# Shaping a minibinder for the ACB domain of bovine ACBD5

A valine flanked by a lysine and a serine sits in the middle of this site, a nonpolar spot on a largely polar helix face. The target is the ACB domain of acyl-CoA-binding domain-containing protein 5 from Bos taurus, and an 89-residue minibinder meets it with its second and third helices. All structures and binding effects described here come from computation, and none has been measured.

Target sequence: HETRFEAAVKVIQSLPKNGSFQPTNEMMLKFYSFYKQATEGPCKLSKPGFWDPVGRYKWDAWSSLGDMTKEEAMIAYVEEMKKILETMPM

Starting binder: MSEKLRRLYRELAEVIRLMREEVEKAKRTGRPDFDRLIELVERFLATADEAGENLRTPEEQRILNGLYATLFSTVRDFFRTFDEIEAAQ

Predicted complex (target, then binder):
Amino acid sequence: HETRFEAAVKVIQSLPKNGSFQPTNEMMLKFYSFYKQATEGPCKLSKPGFWDPVGRYKWDAWSSLGDMTKEEAMIAYVEEMKKILETMPM
Amino acid sequence: MSEKLRRLYRELAEVIRLMREEVEKAKRTGRPDFDRLIELVERFLATADEAGENLRTPEEQRILNGLYATLFSTVRDFFRTFDEIEAAQ
């Protein structure tokens, strides 16, 4: 699972910033949360203050994964990437 | 188009060719090589970043976008091949 996860991360990182396909902010937040869970495990950080709304969105997404294991998060990342690639316009 | 950009585009096409070769090897051997895939994606990204720095026209941007699209379809095929092999076991 780890090598497949690393390949998927590289693919998602390769998405051009202004290319023909643009994942939604919601999609990118899912990838962020799965990535953090896969590499660092369950969120142990305190929720950022109200003055940092971007940080709060990121924290909420990561924290919401609860006790999902690193292996489960790696699988989830790969599965989400596969969904995007199946729907990507050609 | 500059000779530098033309060379970079040829390099990108070659990386895609090598990735398609990995898809076919996986089908023949039943053993997809993810480490090789990672290496090829990294080469593509580095070369594509340099190509992006050398773009002059919208047509050159469209060519680069097409190479990215081909990269992604090839990665999709690689993961589909892996899934098919796993399902057959």

Each step makes substitutions in the template, meaning the best design so far.

## 1. Positions 42 and 72

What follows from changing glutamate 42 to serine and phenylalanine 72 to threonine? Binder Glu42 forms a salt bridge with target Lys10, while Phe72 rests against target Val11, Ser14, Leu15, Pro16 and Met88.

The pair ranks worse and is dropped. No reliable bound arrangement emerges. A small, polar threonine may cover the nonpolar patch poorly, but the two effects cannot be separated.

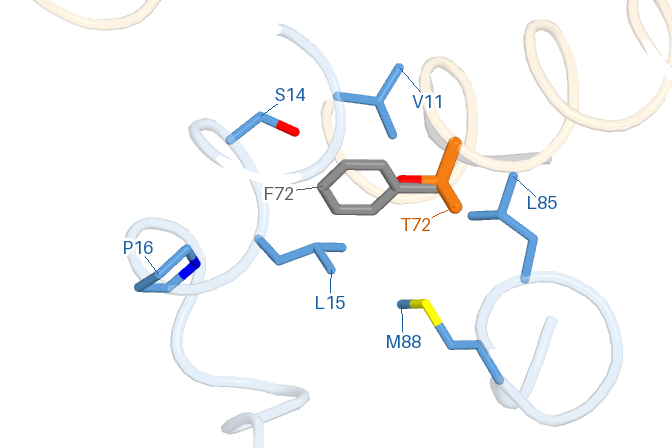
Phenylalanine 72 to threonine near target Val11, Leu15 and Met88, with the old side chain gray, the new one orange and target residues blue. Only one of the repeated predictions is pictured each time, with dashes for its possible hydrogen bonds; a bond that most other predictions lack is treated as absent in the text.

## 2. Position 75

How does the binder respond to changing valine 75 to tryptophan? This third-helix valine touches target Val11.

The ranking is about level, and valine stays. The complex is too uncertain to say where the large ring would sit.

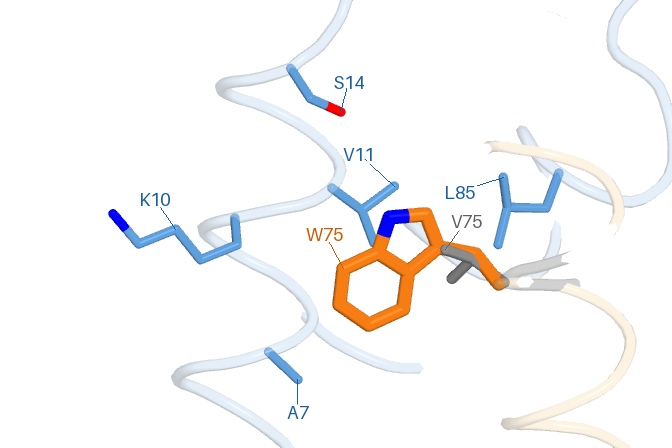
Valine 75 to tryptophan, with target Ala7, Val11 and Leu85.

## 3. Positions 35 and 73

What about aspartate 35 to arginine together with serine 73 to arginine? Binder Asp35, on the second helix, only grazes target Thr3, and Ser73, on the third, touches target Met90.

The predicted gain is large, and this becomes the template. Arg35 lies against target Thr3 and forms a salt bridge with target Glu6. Arg73 keeps the Met90 contact, and binder Val75 now reaches target Leu85. Removing a negative charge near Glu6 plausibly helps, though neither substitution is tested alone.

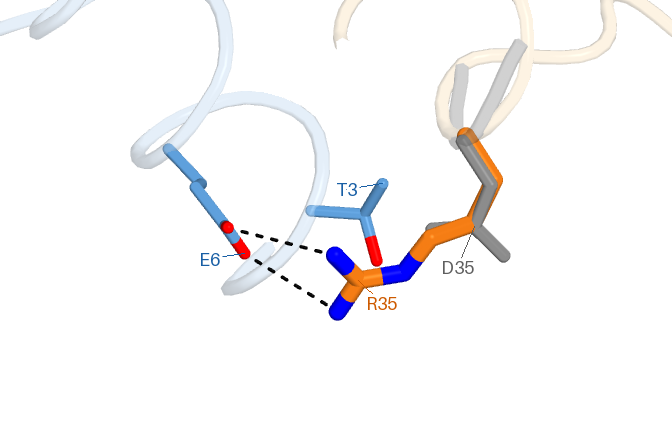
Aspartate 35 to arginine beside target Thr3 and Glu6.

## 4. Positions 34 and 42

What happens on changing phenylalanine 34 to threonine and glutamate 42 to valine? Both sit on the second helix, the ring against target Thr3 and Arg4, the acid paired with target Lys10.

This variant is predicted to bind far worse and is set aside. Its placement is unreliable. Lost ring packing could contribute, as could putting two beta-branched residues in a helix.

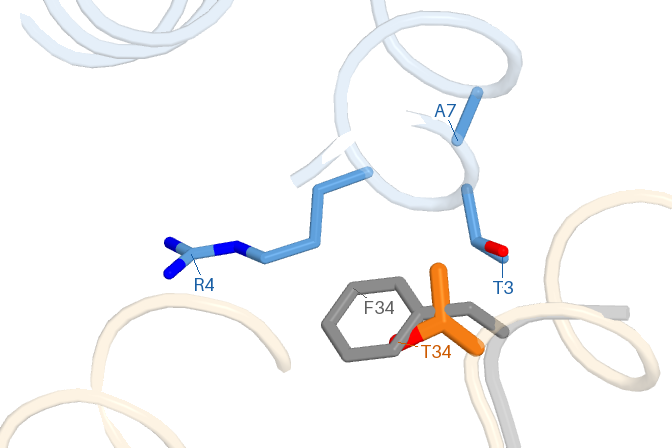
Phenylalanine 34 to threonine near target Thr3, Arg4 and Ala7.

## 5. Positions 72 and 73

What comes of phenylalanine 72 to leucine plus arginine 73 to leucine? In the template, Phe72 touches target Val11, Ser14, Leu15, Leu85 and Met88, and Arg73 touches target Met90.

Predicted binding hardly moves, so the template stands. Leu72 retains target Leu15, Leu85 and Met88, while Leu73 meets target Met88 and Met90. An aromatic ring at 72 seems dispensable, at least with a leucine next door.

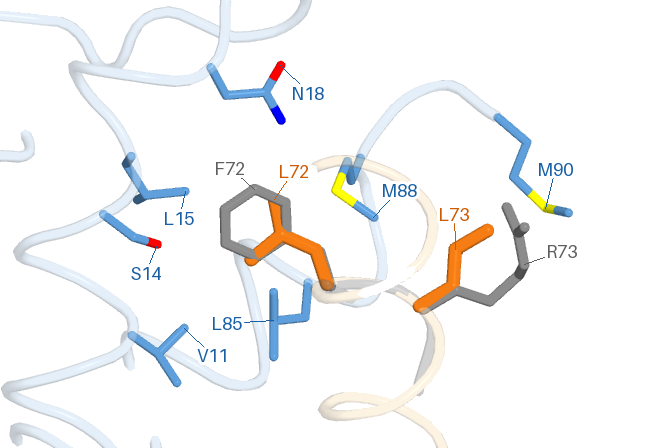
Phenylalanine 72 and arginine 73, each changed to leucine, near target Leu15, Leu85, Met88 and Met90.

## 6. Positions 72 and 75

How does phenylalanine 72 to valine fare alongside valine 75 to methionine? The ring spans the patch around target Leu15, and both old residues touch target Val11 and Leu85.

A large predicted loss rules the pair out. Val72 reaches only target Leu15 and Met88, and Met75 lies on target Ala7 and Val11, so neither covers Leu85. Binder Phe34 and Arg35 also leave target Thr3. Valine may be too short for 72, although methionine could share the blame.

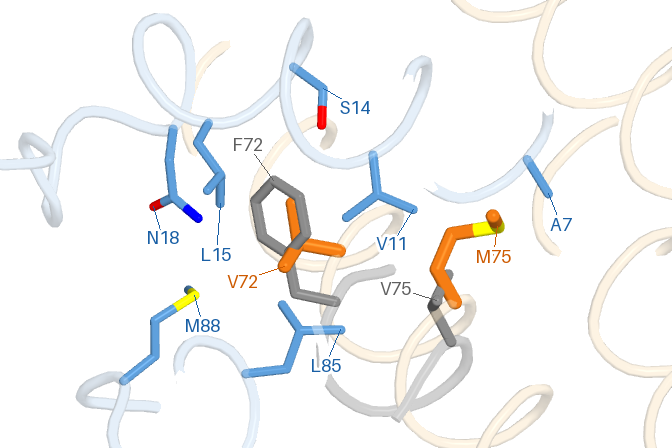
Phenylalanine 72 to valine and valine 75 to methionine, with target Ala7, Val11, Leu15, Leu85 and Met88.

## 7. Position 76

What does arginine 76 to methionine do? This third-helix arginine lies along target Leu85 and Glu86.

The variant ranks far worse, and arginine stays. Met76 keeps both contacts and adds target Lys82, while binder Asp49 and Tyr68 gain hydrogen bonds to target Asn18. However, binder Arg35 loses target Thr3 and Glu6, and Val75 loses target Leu85. A positive charge near Glu86 may help seat the whole binder.

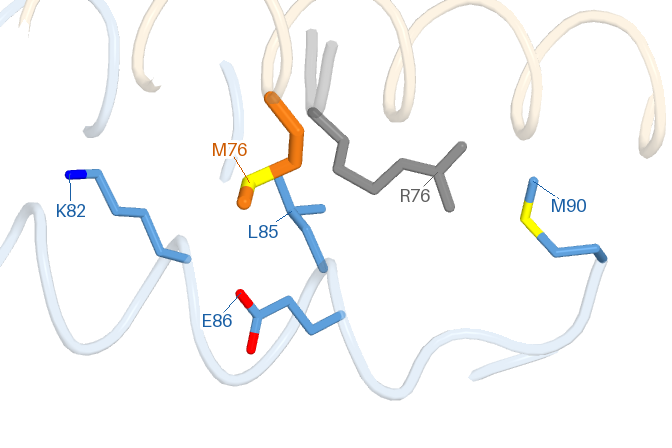
Arginine 76 to methionine among target Lys82, Leu85, Glu86 and Met90.

## 8. Positions 34 and 72

Where do phenylalanine 34 to glutamine and phenylalanine 72 to tyrosine lead? The first ring covers target Thr3 and Arg4, the second the patch around target Leu15.

They lead to a large predicted loss, and neither is kept. No dependable pose is found. Both add polarity where a nonpolar ring sat, which may be costly at either position.

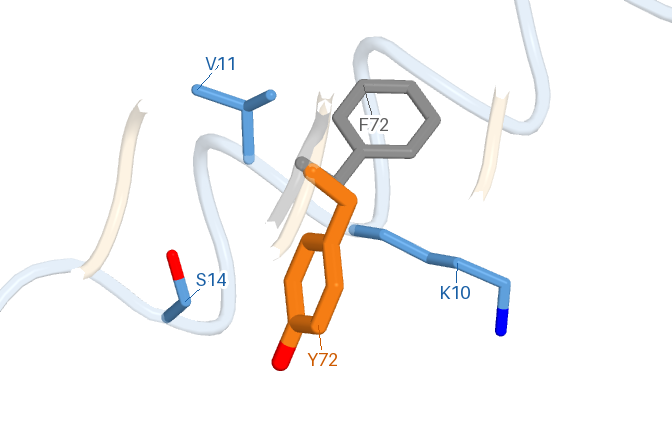
Phenylalanine 72 to tyrosine near target Lys10, Val11 and Ser14, with the old binder overlaid on the new pose.

## 9. Position 42

What is the effect of glutamate 42 to tryptophan alone? The glutamate rests against target Lys10 and pairs with its charge.

The design underperforms badly in silico and is discarded. Its contacts cannot be assigned with confidence. Tryptophan cannot form the salt bridge, but its rigid bulk may be the greater problem.

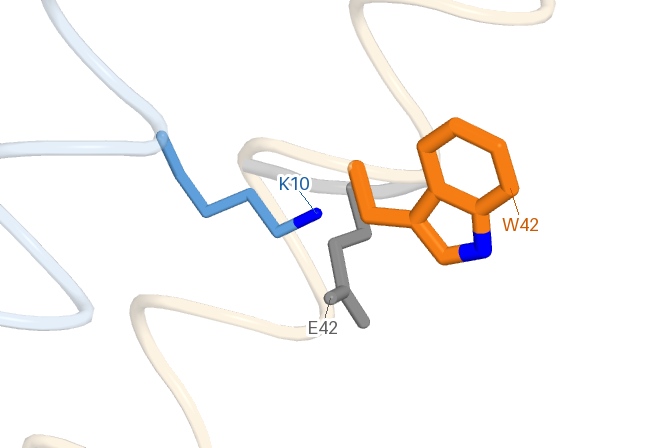
Glutamate 42 to tryptophan beside target Lys10.

## 10. Position 45

How does leucine 45 to lysine compare with the template? This second-helix leucine touches target Ser14.

It is predicted to bind far better and becomes the new template. Lys45 stretches across target Gln13 and Ser14, and binder Val41 gains target Val11. A long chain with a charged tip probably suits this polar edge better than leucine does, though no new salt bridge appears.

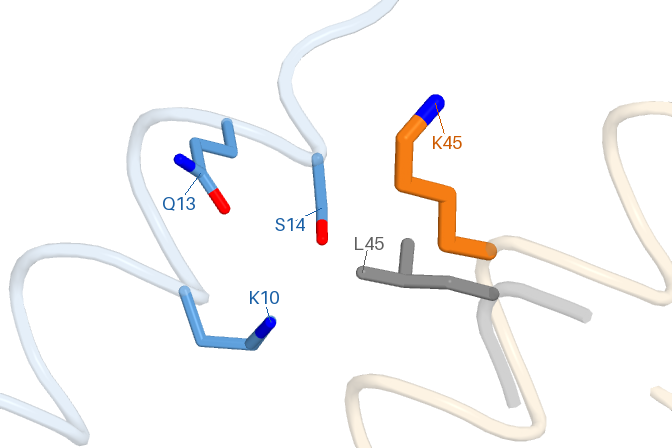
Leucine 45 to lysine, with target Lys10, Gln13 and Ser14.

## 11. Positions 68 and 83

What results from tyrosine 68 to glutamate with aspartate 83 to arginine? Far apart on the third helix, Tyr68 leans on target Pro16 and Asp83 forms a salt bridge with target Lys82.

The result is a predicted loss, leaving the template unchanged. Glu68 still touches Pro16, but Arg83 finds no lasting partner, and binder Phe72 and Val75 both lose target Leu85. The broken charge pair, the missing ring against proline, or both could be responsible.

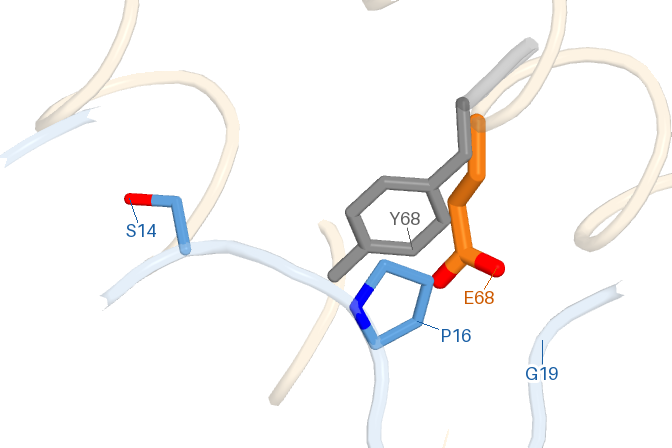
Tyrosine 68 to glutamate near target Ser14, Pro16 and Gly19.

## 12. Position 82

What changes with phenylalanine 82 to tryptophan? This ring, late in the binder's third helix, rests on target Arg4.

The ranking scarcely changes, and phenylalanine remains. Trp82 touches the same arginine, while binder Arg73 loses target Met90. The larger ring finds no further partner, which may be why it adds nothing.

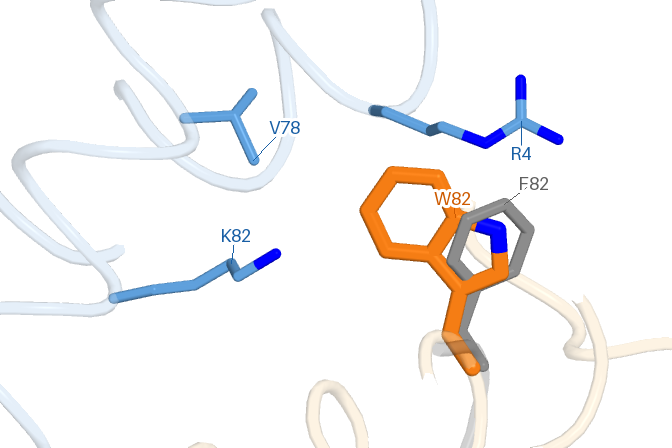
Phenylalanine 82 to tryptophan, with target Arg4, Val78 and Lys82.

## 13. Position 35

What about arginine 35 to methionine? The arginine touches target Thr3 and pairs with target Glu6.

The two designs perform about equally in silico, so arginine is retained. Met35 keeps the Thr3 contact without a salt bridge, and binder Phe79 loses target Lys82. The bridge therefore seems optional, and the gain in step 3 may owe more to removing aspartate or to position 73.

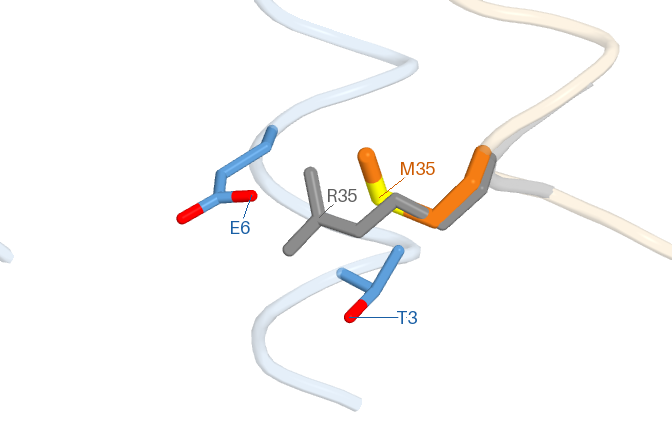
Arginine 35 to methionine beside target Thr3 and Glu6.

## 14. Positions 68 and 76

How do tyrosine 68 to phenylalanine and arginine 76 to isoleucine fare together? The tyrosine contacts target Pro16, the arginine target Leu85 and Glu86.

The pair underperforms in silico and is not adopted. Both new residues keep those partners, but binder Val75 loses target Leu85, the Arg35 salt bridge opens, and binder Asp83 comes near the like-charged target Glu79. Together with step 7, this suggests that nonpolar residues suit 76 poorly, although a cost at 68 remains possible.

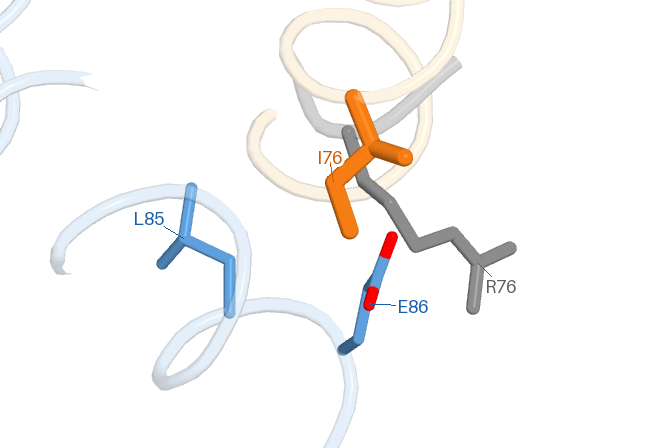
Arginine 76 to isoleucine against target Leu85 and Glu86.

## 15. Position 80

What follows from arginine 80 to tyrosine? This third-helix arginine forms a salt bridge with target Glu86.

A slight predicted loss follows, so arginine stays. Tyr80 lies against Glu86 and hydrogen-bonds to it. Elsewhere contacts shift, with binder Phe34 and Phe79 gaining target Ala7 and Arg35 losing both its partners. A neutral hydrogen bond may replace the charge pair only in part.

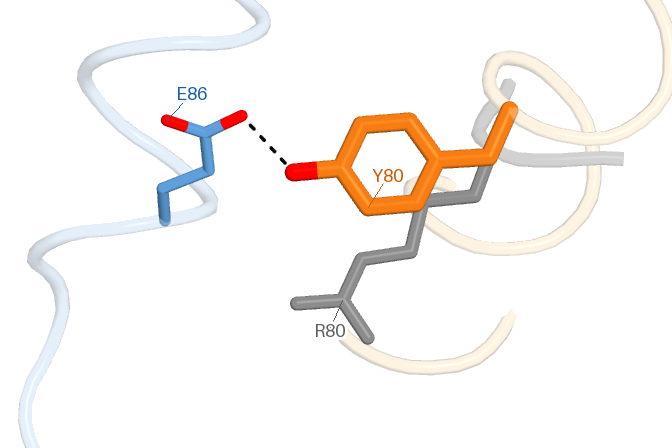
Arginine 80 to tyrosine beside target Glu86.

## 16. Positions 42 and 82

What happens with glutamate 42 to methionine and phenylalanine 82 to alanine? The acid pairs with target Lys10, and the ring covers target Arg4.

Predicted binding is about the same, and the template holds. Met42 still lies along Lys10, suggesting that a slender, flexible chain can serve without a charge. Ala82 only brushes Arg4, but binder Asp83 gains a salt bridge to that arginine, which may compensate.

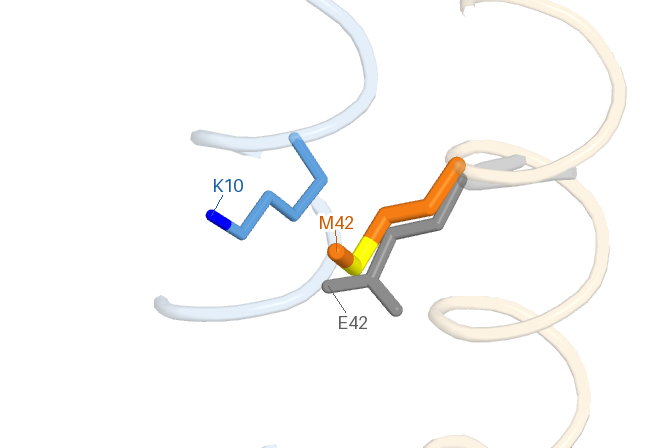
Glutamate 42 to methionine beside target Lys10.

## 17. Position 71

What does leucine 71 to tyrosine do? This third-helix leucine has no consistent contact with the target.

The variant outperforms the template in silico and replaces it. Tyr71 rests against target Ser14 and hydrogen-bonds to it, while binder Phe72 gives up target Val11. Tyrosine's length and hydroxyl probably let it reach a polar partner that leucine cannot use.

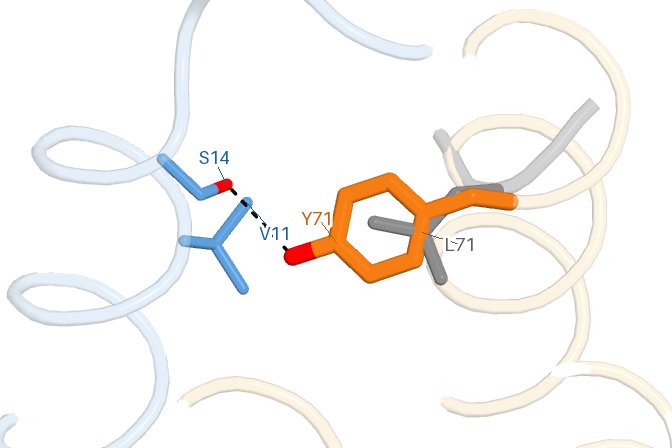
Leucine 71 to tyrosine near target Val11 and Ser14.

## 18. Position 75

How does valine 75 to leucine compare? The valine touches target Val11 and Leu85.

It ranks about level and is not carried forward. Leu75 keeps both partners. Binder Phe72 and Arg76 gain target Met90, but Phe72 loses target Leu85 and Phe79 loses target Arg4 and Val78. The extra carbon appears simply to redistribute the packing.

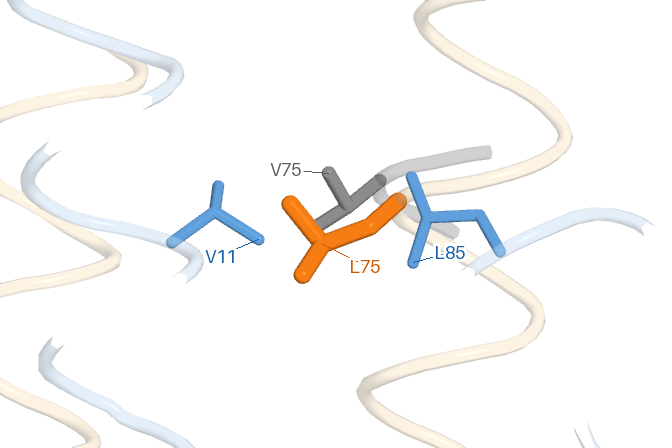
Valine 75 to leucine, with target Val11 and Leu85.

## What does this target want from a binder?

The best design comes from step 17 and ranks far better than the start, with a confidently predicted interface. It carries aspartate 35 to arginine, leucine 45 to lysine, leucine 71 to tyrosine and serine 73 to arginine.

Final binder: MSEKLRRLYRELAEVIRLMREEVEKAKRTGRPDFRRLIELVERFKATADEAGENLRTPEEQRILNGLYATYFRTVRDFFRTFDEIEAAQ

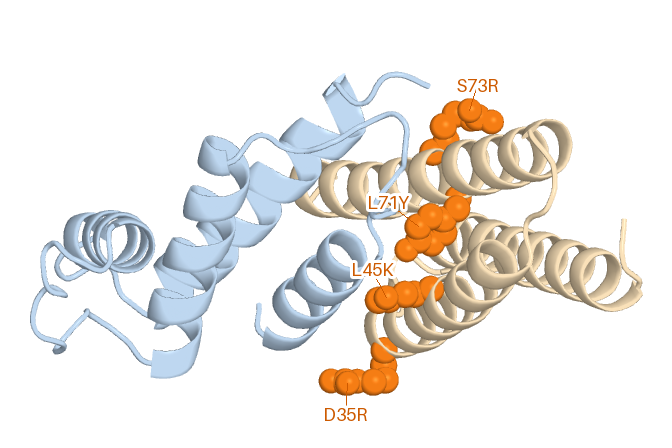
The final complex, with the target pale blue, the binder pale orange and side chains that differ from the start as orange spheres.

The predictions favor a nonpolar center on the binder's third helix. That means phenylalanine at 72, or perhaps leucine, over target Leu15, Leu85 and Met88, and valine or leucine at 75 against target Val11 and Leu85. Binder Ile38, Val41 and Phe79 add packing but are never varied. Phe34 and Tyr68 look worth keeping, though they are changed only in pairs.

Around that center, the predictions favor long side chains with polar ends: Lys45 and Tyr71 toward target Ser14, and Arg76 and Arg80 toward target Glu86. Binder Asp83 complements target Lys82, and Arg73 lies on target Met90. Position 35 accepts arginine or methionine, 42 appears to accept glutamate or methionine, and 82 is permissive.

The predictions disfavor tryptophan at 42 and nonpolar replacements at 76. With less certainty, since the evidence comes from paired substitutions, they also argue against small or polar residues at 34 and 72, aspartate at 35 and a reversed charge at 83.